The target is a bacterial Peptidase C51 domain-containing protein.

Target sequence: MRYYSGGSLFSGLFGNQQIVSVAMGQLGNSGGQKFWSWYGFESRVEWCACFASWCAEQSGMVASGQVLKFSSCAVGASWFQGQGRWKGKGYTPSAGDFIFFDWNKDGQVDHVGIVVNVANGRVNTIEGNTSNMVARRSYQFGGIVIVGYGYI

Starting minibinder sequence: QFTEEQKKEMEATAKLMFSILRDFKRNMADRIASKPDSEVSDEDRQDVQDFKQNFGQFVQSFLEAVRALQ

Predicted structure:
Amino acid sequence: MRYYSGGSLFSGLFGNQQIVSVAMGQLGNSGGQKFWSWYGFESRVEWCACFASWCAEQSGMVASGQVLKFSSCAVGASWFQGQGRWKGKGYTPSAGDFIFFDWNKDGQVDHVGIVVNVANGRVNTIEGNTSNMVARRSYQFGGIVIVGYGYI
Amino acid sequence: QFTEEQKKEMEATAKLMFSILRDFKRNMADRIASKPDSEVSDEDRQDVQDFKQNFGQFVQSFLEAVRALQ
């Protein structure tokens, strides 16, 4: 059985830097097959949530119950809200926080990523399924597409 | 001295750190190294810098946690 650093003895001691490091190790992945197939899908789905969940799983956060395994961004956002671990777009996130978006502006969360840092008024992320890749993105703090954050 | 449970978690964390480095090198650092300097973007350079910072902090936090167990 493989131990993750999020086991009972080290739980919570390096979560923020750990999940960001896990995610950044995947920069440049194309197609996300590793993530959506790990989740259990037989063919490509929209895989941003699979990627975020995979990063949490590699970090031991799914096994500990700190993060839900989710393939739906709306389910993930609702879970953080139900845990009392949700913040709106005016919150300054920490590295490792989950960032949720509504690109369609239909009131439904439709994308998720992982915060790397906040610098120069911008929230910098790493995301799966952005141009079908694992890639870095940058958004104006408090910007219109940001819905909120699930913090870890 | 460390318990068997502590040793297992330390080993798992070290293995994860190695796998993160391997993946980053394969997916990103080697790709940048194969480019001429004129084709390496500011974003590529920032990705390397951010990785070094975040991974370095992860390693440092692990070492501090190990010291706290002694």
């Amino acid at each position: 059985m493989r131990y993750y650093s999020g086991g009972s003895l080290f739980s919570g001691l390096f979560g923020n830097q750990q999940i960001v490091s896990v995610a950044m190790g995947q920069l440049g992945n194309s197609g996300g097959q590793k993530f959506w197939s790990w989740y259990g899908f037989e063919s490509r789905v929209e895989w941003c949530a699979c990627f975020a969940s995979w990063c949490a799983e590699q970090s031991g956060m799914v096994a500990s119950g700190q993060v839900l395994k989710f393939s739906s961004c709306a389910v993930g956002a609702s879970w953080f809200q139900g845990q009392g671990r949700w913040k709106g777009k005016g919150y300054t996130p920490s590295a490792g926080d989950f960032i949720f978006f509504d690109w369609n502006k239909d009131g439904q969360v439709d994308h998720v990523g992982i915060v790397v840092n906040v610098a120069n008024g911008r929230v910098n992320t790493i995301e799966g399924n952005t141009s079908n890749m694992v890639a870095r993105r940058s958004y104006q703090f408090g910007g219109i597409v940001i819905v909120g954050y699930g913090y870890i | 001295q460390f318990t068997e449970e502590q040793k297992k978690e330390m080993e798992a964390t070290a293995k994860l750190m190695f796998s993160i480095l391997r993946d980053f090198k394969r997916n990103m650092a080697d790709r940048i190294a194969s480019k001429p300097d004129s084709e390496v973007s500011d974003e590529d350079r920032q990705d390397v810098q951010d990785f070094k910072q975040n991974f370095g902090q992860f390693v440092q936090s692990f070492l501090e946690a190990v010291r706290a167990l002694q």

All structures and outcomes here are computed predictions, not experimental measurements.

## Trial 1: E5L/D23S

Is the E5L/D23S variant predicted to bind more strongly than the starting design, its parent?

Result: No, it appears to bind far more weakly. On helix 1, S23 keeps the aspartate's hydrogen bond to target Q26 but stops packing against target G25, while position 5 loses a faint touch with target L9. Either substitution could be responsible.

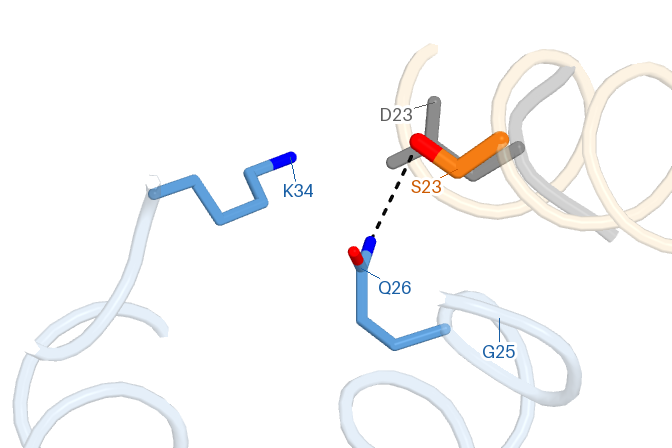
D23S near target G25, Q26 and K34, with the old side chain gray, the new one orange and target residues blue. In every panel, a dashed line is a polar contact in that particular model; the text counts only contacts that most of the models share.

## Trial 2: M10I/F24W

What does M10I/F24W do to predicted binding?

Result: It strengthens binding in the model, and this variant becomes the parent. On helix 1, I10 rests against target F10 as methionine did. The larger W24 trades packing and a backbone hydrogen bond with target G25 for contact with target M24. Neither substitution can be credited alone.

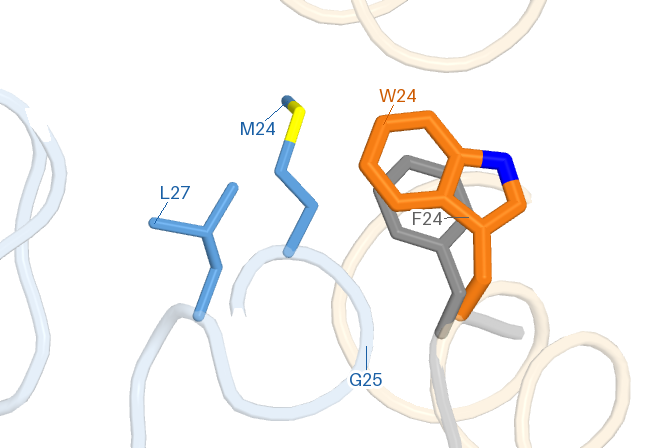
F24W beside target M24, G25 and L27.

## Trial 3: S61D/L69A

Compared with the parent, does S61D/L69A improve predicted binding?

Result: No, predicted binding declines sharply. On helix 2, D61 still meets target F14, but now places a charge against an aromatic ring. The short A69 only grazes target L9, where leucine made firm contact. Both changes plausibly suit this greasy patch poorly.

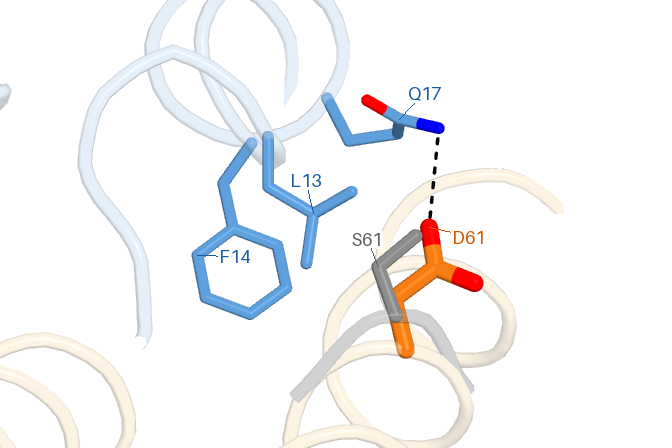
S61D beside target L13, F14 and Q17.

## Trial 4: D47E

What is the expected binding outcome of D47E relative to the parent?

Result: Likely impaired. The longer glutamate on helix 2 keeps the salt bridge to target R136 and adds packing against it, so the contacts do not explain the decline.

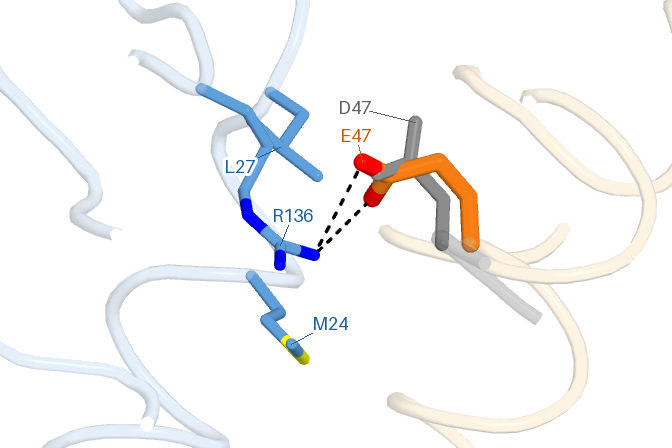
D47E with target M24, L27 and R136.

## Trial 5: D47L

Is the D47L variant predicted to bind the target more strongly?

Result: No, it appears to bind much more weakly. Leucine lies against target R136 but has no charge to pair with it. The lost salt bridge may contribute, though leucine's particular shape may matter as much.

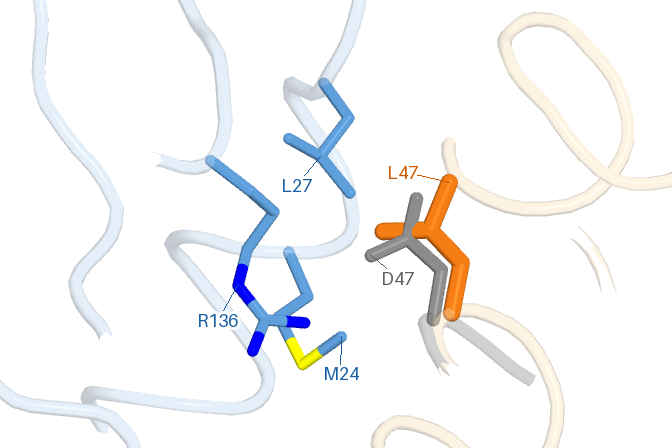
D47L with target M24, L27 and R136.

## Trial 6: D47I/N54V

What does D47I/N54V do to binding?

Result: Nothing notable; predicted binding holds steady, and the parent stays. I47 also swaps the salt bridge for packing against target R136. Further along helix 2, V54 keeps contact with target V20 and gains target Q17, but loses a backbone hydrogen bond to target S21. The substitutions could be neutral or could offset each other.

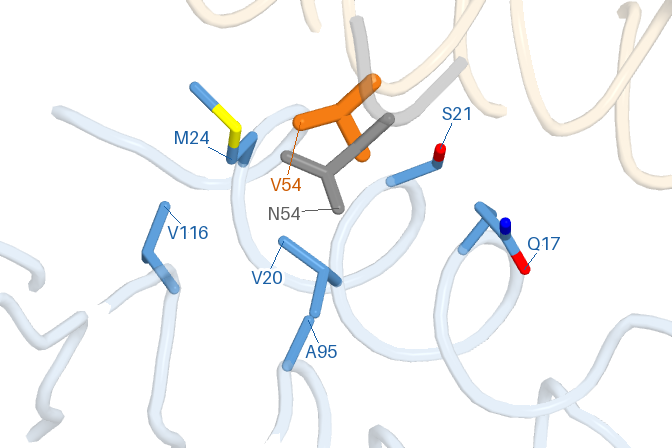
N54V among target Q17, V20, S21, M24, A95 and V116.

## Trial 7: W24F/M28T

Does W24F/M28T improve on the parent's predicted binding?

Result: Yes, predicted binding improves, and both substitutions carry forward. The restored binder F24 contacts target M24 as tryptophan did. Nearby, binder M28 pressed against target L27, whereas the smaller T28 only brushes target M24 and L27. Less bulk may fit better here, though the two effects are not separated.

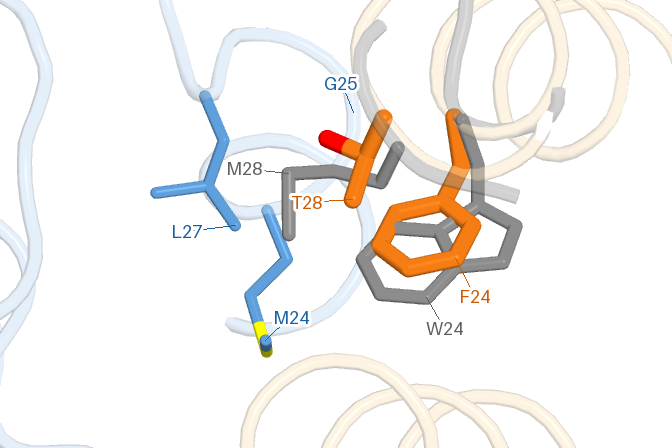
W24F/M28T beside target M24, G25 and L27.

## Trial 8: D23H/S61V

How is D23H/S61V expected to bind relative to the parent?

Result: Binding is likely severely impaired. H23 stays against target G25 but gives up the hydrogen bond to target Q26. V61 reaches target L13 as well as F14, while binder A65 loses target F14. The missing bond or an awkward branched residue in helix 2 could each be costly.

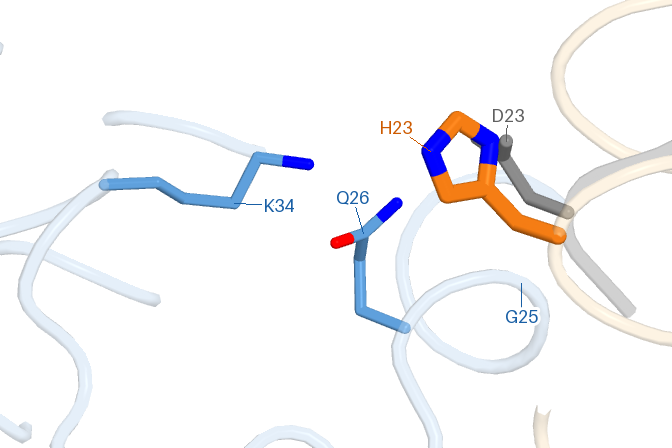
D23H near target G25, Q26 and K34.

## Trial 9: N54V

Is N54V alone predicted to strengthen binding?

Result: Yes, the variant appears to bind more strongly and becomes the parent. Asparagine packed only against target V20, while valine contacts target Q17, V20 and S21. A compact nonpolar side chain seems to suit this face of the target helix, enough to outweigh a lost backbone hydrogen bond between binder F55 and target S21.

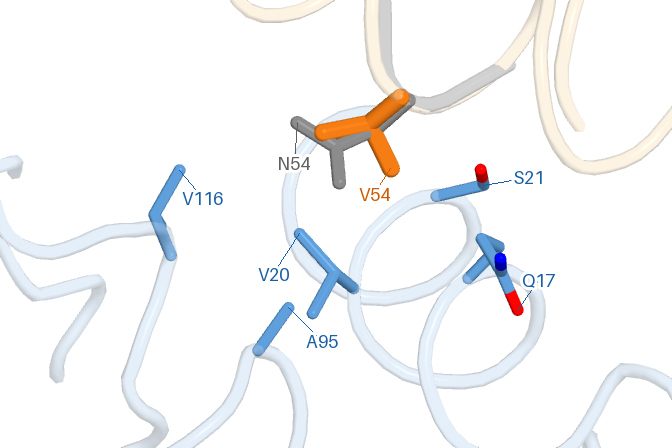
N54V among target Q17, V20, S21, A95 and V116.

## Trial 10: L16H/L69Y

What does L16H/L69Y do to binding?

Result: Little; predicted binding holds steady, so neither substitution is kept. On helix 1, H16 retains leucine's packing against target Q18, adds a hydrogen bond to it and reaches target Q58. Y69 firms up a marginal contact with target L9. The extra contacts bring no clear gain.

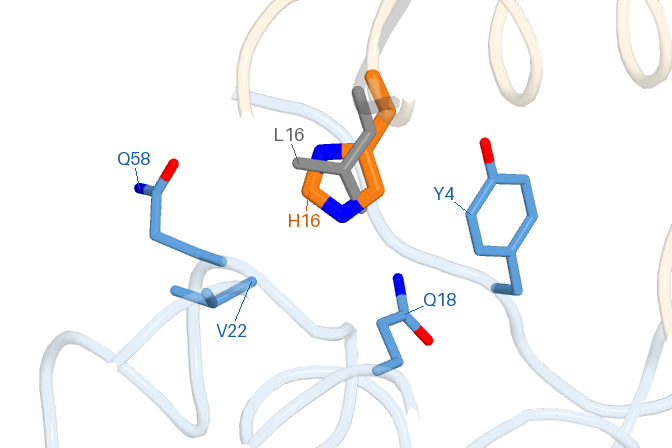
L16H near target Y4, Q18, V22 and Q58.

## Trial 11: I20L/D23I

Compared with the parent, does I20L/D23I improve modelled binding?

Result: No, modelled binding declines steeply. L20 covers target S21 and V22 as isoleucine did. I23 still meets target G25, but its hydrocarbon side chain cannot hydrogen-bond to target Q26. That makes position 23 the likelier cause, without ruling out position 20.

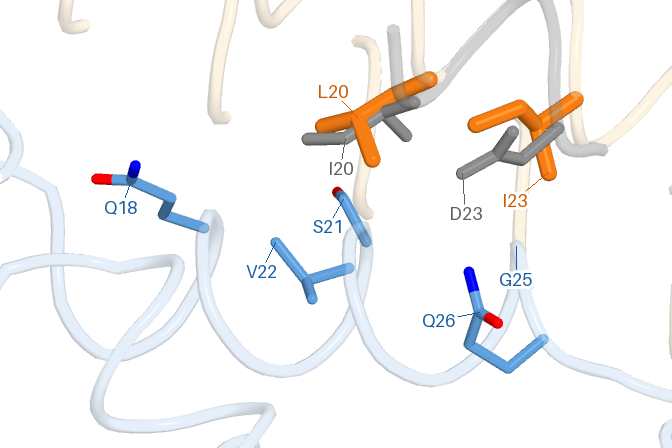
I20L/D23I with target Q18, S21, V22, G25 and Q26.

## Trial 12: D50P/Q57A

What binding outcome is expected for D50P/Q57A?

Result: Likely greatly impaired. In the parent, D50 packs against target M24 and V116, hydrogen-bonds to target N117 and forms a salt bridge with target R136, while Q57 contacts target Q17. The variant cannot be placed reliably on the target, so its contacts are unknown. Proline removes the charge and may also distort helix 2.

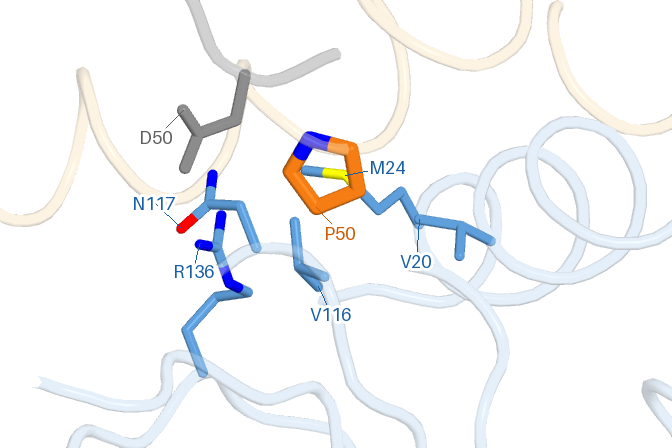
D50P, overlaid on the parent's pose, near target V20, M24, V116, N117 and R136.

## Trial 13: T28I/V66I

Is the T28I/V66I variant predicted to bind more strongly?

Result: No, it appears to bind far more weakly. I28 presses against target L27, which threonine only skimmed, and position 66 loses its light touch with target F10. Elsewhere, the hydrogen bond between binder D50 and target N117 disappears. This trial alone cannot apportion the blame.

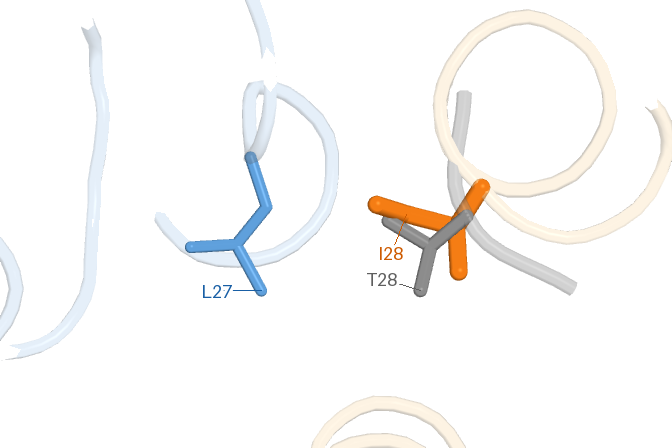
T28I beside target L27.

## Trial 14: D23Q

What does D23Q do to binding?

Result: It weakens predicted binding. Glutamine preserves both the packing against target G25 and the hydrogen bond to target Q26, although binder D50 loses its bond to target N117. Aspartate's shorter reach or negative charge may matter beyond its ability to hydrogen-bond.

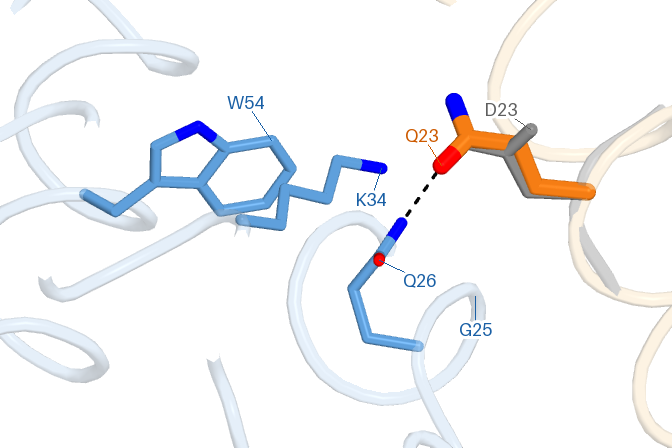
D23Q near target G25, Q26, K34 and W54.

## Trial 15: Q6E/L16Q

Does Q6E/L16Q improve on the parent's predicted binding?

Result: No, predicted binding is on a par, and the parent stays. E6 contacts target L9 as glutamine did. Q16 replaces leucine's packing with hydrogen bonds to target Q18 and the backbone of target Q58, again suggesting that this site accepts polar side chains.

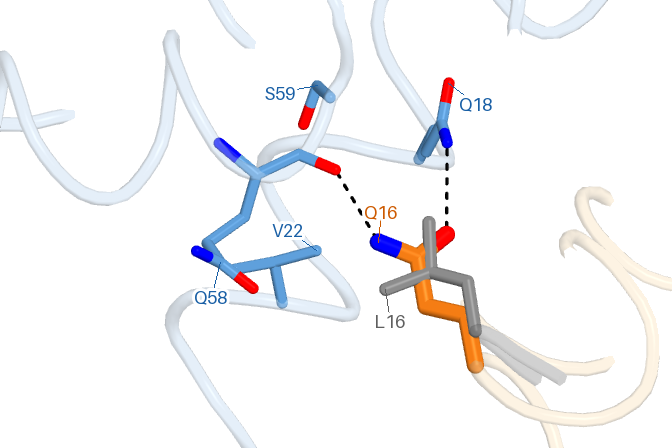
L16Q near target Q18, V22, Q58 and S59.

## Trial 16: T28I

What is the expected binding outcome of T28I alone?

Result: Likely strongly impaired, so the large drop does not require V66I. Isoleucine again makes closer contact with target L27, and binder D50 again loses its bond to target N117. Extra nonpolar bulk may shift the binder away from a better fit.

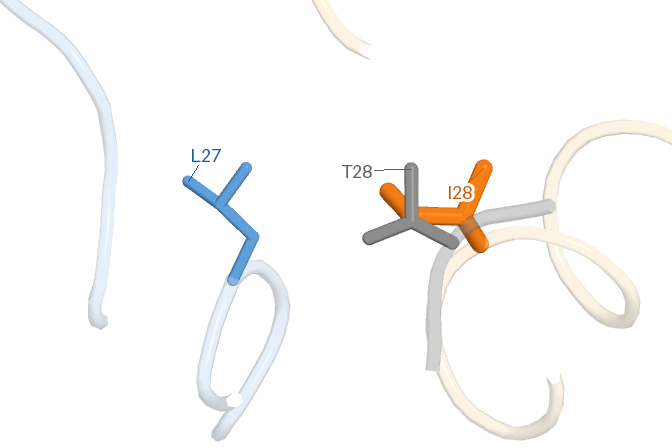
T28I next to target L27.

## Trial 17: E9H/I20V

Is the E9H/I20V variant predicted to bind more strongly?

Result: No, it appears comparable and is not kept. On helix 1, H9 holds on to target F10 but lets go of target L9. The smaller binder V20 still covers target S21 and V22, and binder L16 gains contact with target V22, perhaps compensating.

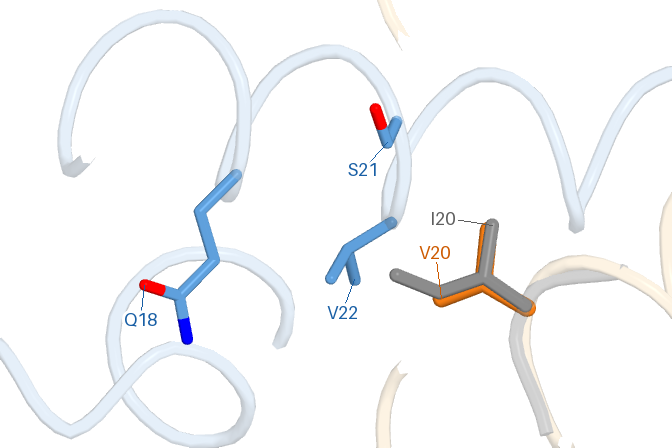
I20V beside target Q18, S21 and V22.

## Trial 18: D47I

What does D47I alone do to binding?

Result: Nothing notable; predicted binding holds steady, and D47 stays. Isoleucine trades the salt bridge for packing against target R136, so the charge pair seems dispensable in this parent. The contacts do not explain why leucine fares so much worse in an earlier one.

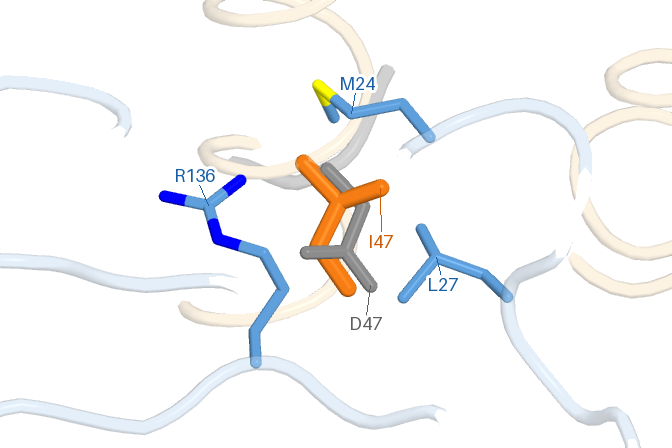
D47I with target M24, L27 and R136.

## What the predictions favor

The best design is the trial 9 variant, which differs from the start by M10I/M28T/N54V. It is predicted to bind far better than the start, with a confidently modelled interface.

Final sequence: QFTEEQKKEIEATAKLMFSILRDFKRNTADRIASKPDSEVSDEDRQDVQDFKQVFGQFVQSFLEAVRALQ

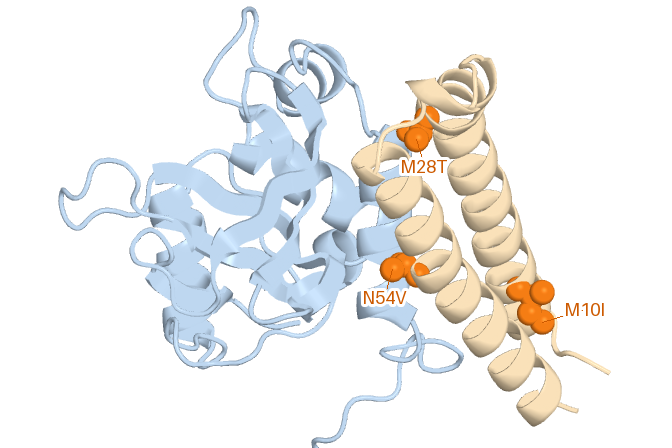
The final complex, with the target pale blue, the binder pale orange and side chains that differ from the start as orange spheres.

The predictions favor nonpolar side chains over the target's greasy patches. Binder I10, F58, F62 and A65 cover target F10 and F14, while binder F24 and F51 meet target M24. Valine at binder position 54, against target Q17, V20 and S21, is the only substitution that helps in isolation.

Among polar contacts, they favor aspartate at binder position 23, facing target G25 and Q26, and retain D50 against target N117 and R136. Binder position 28 does best with a small threonine. Position 16 appears to tolerate polar residues, position 20 valine, and position 47 isoleucine.

The predictions argue against T28I, D23Q, D47E and D47L. With less certainty, because they come from paired substitutions, they also disfavor other replacements of binder D23, proline at position 50, and aspartate or valine in place of binder S61.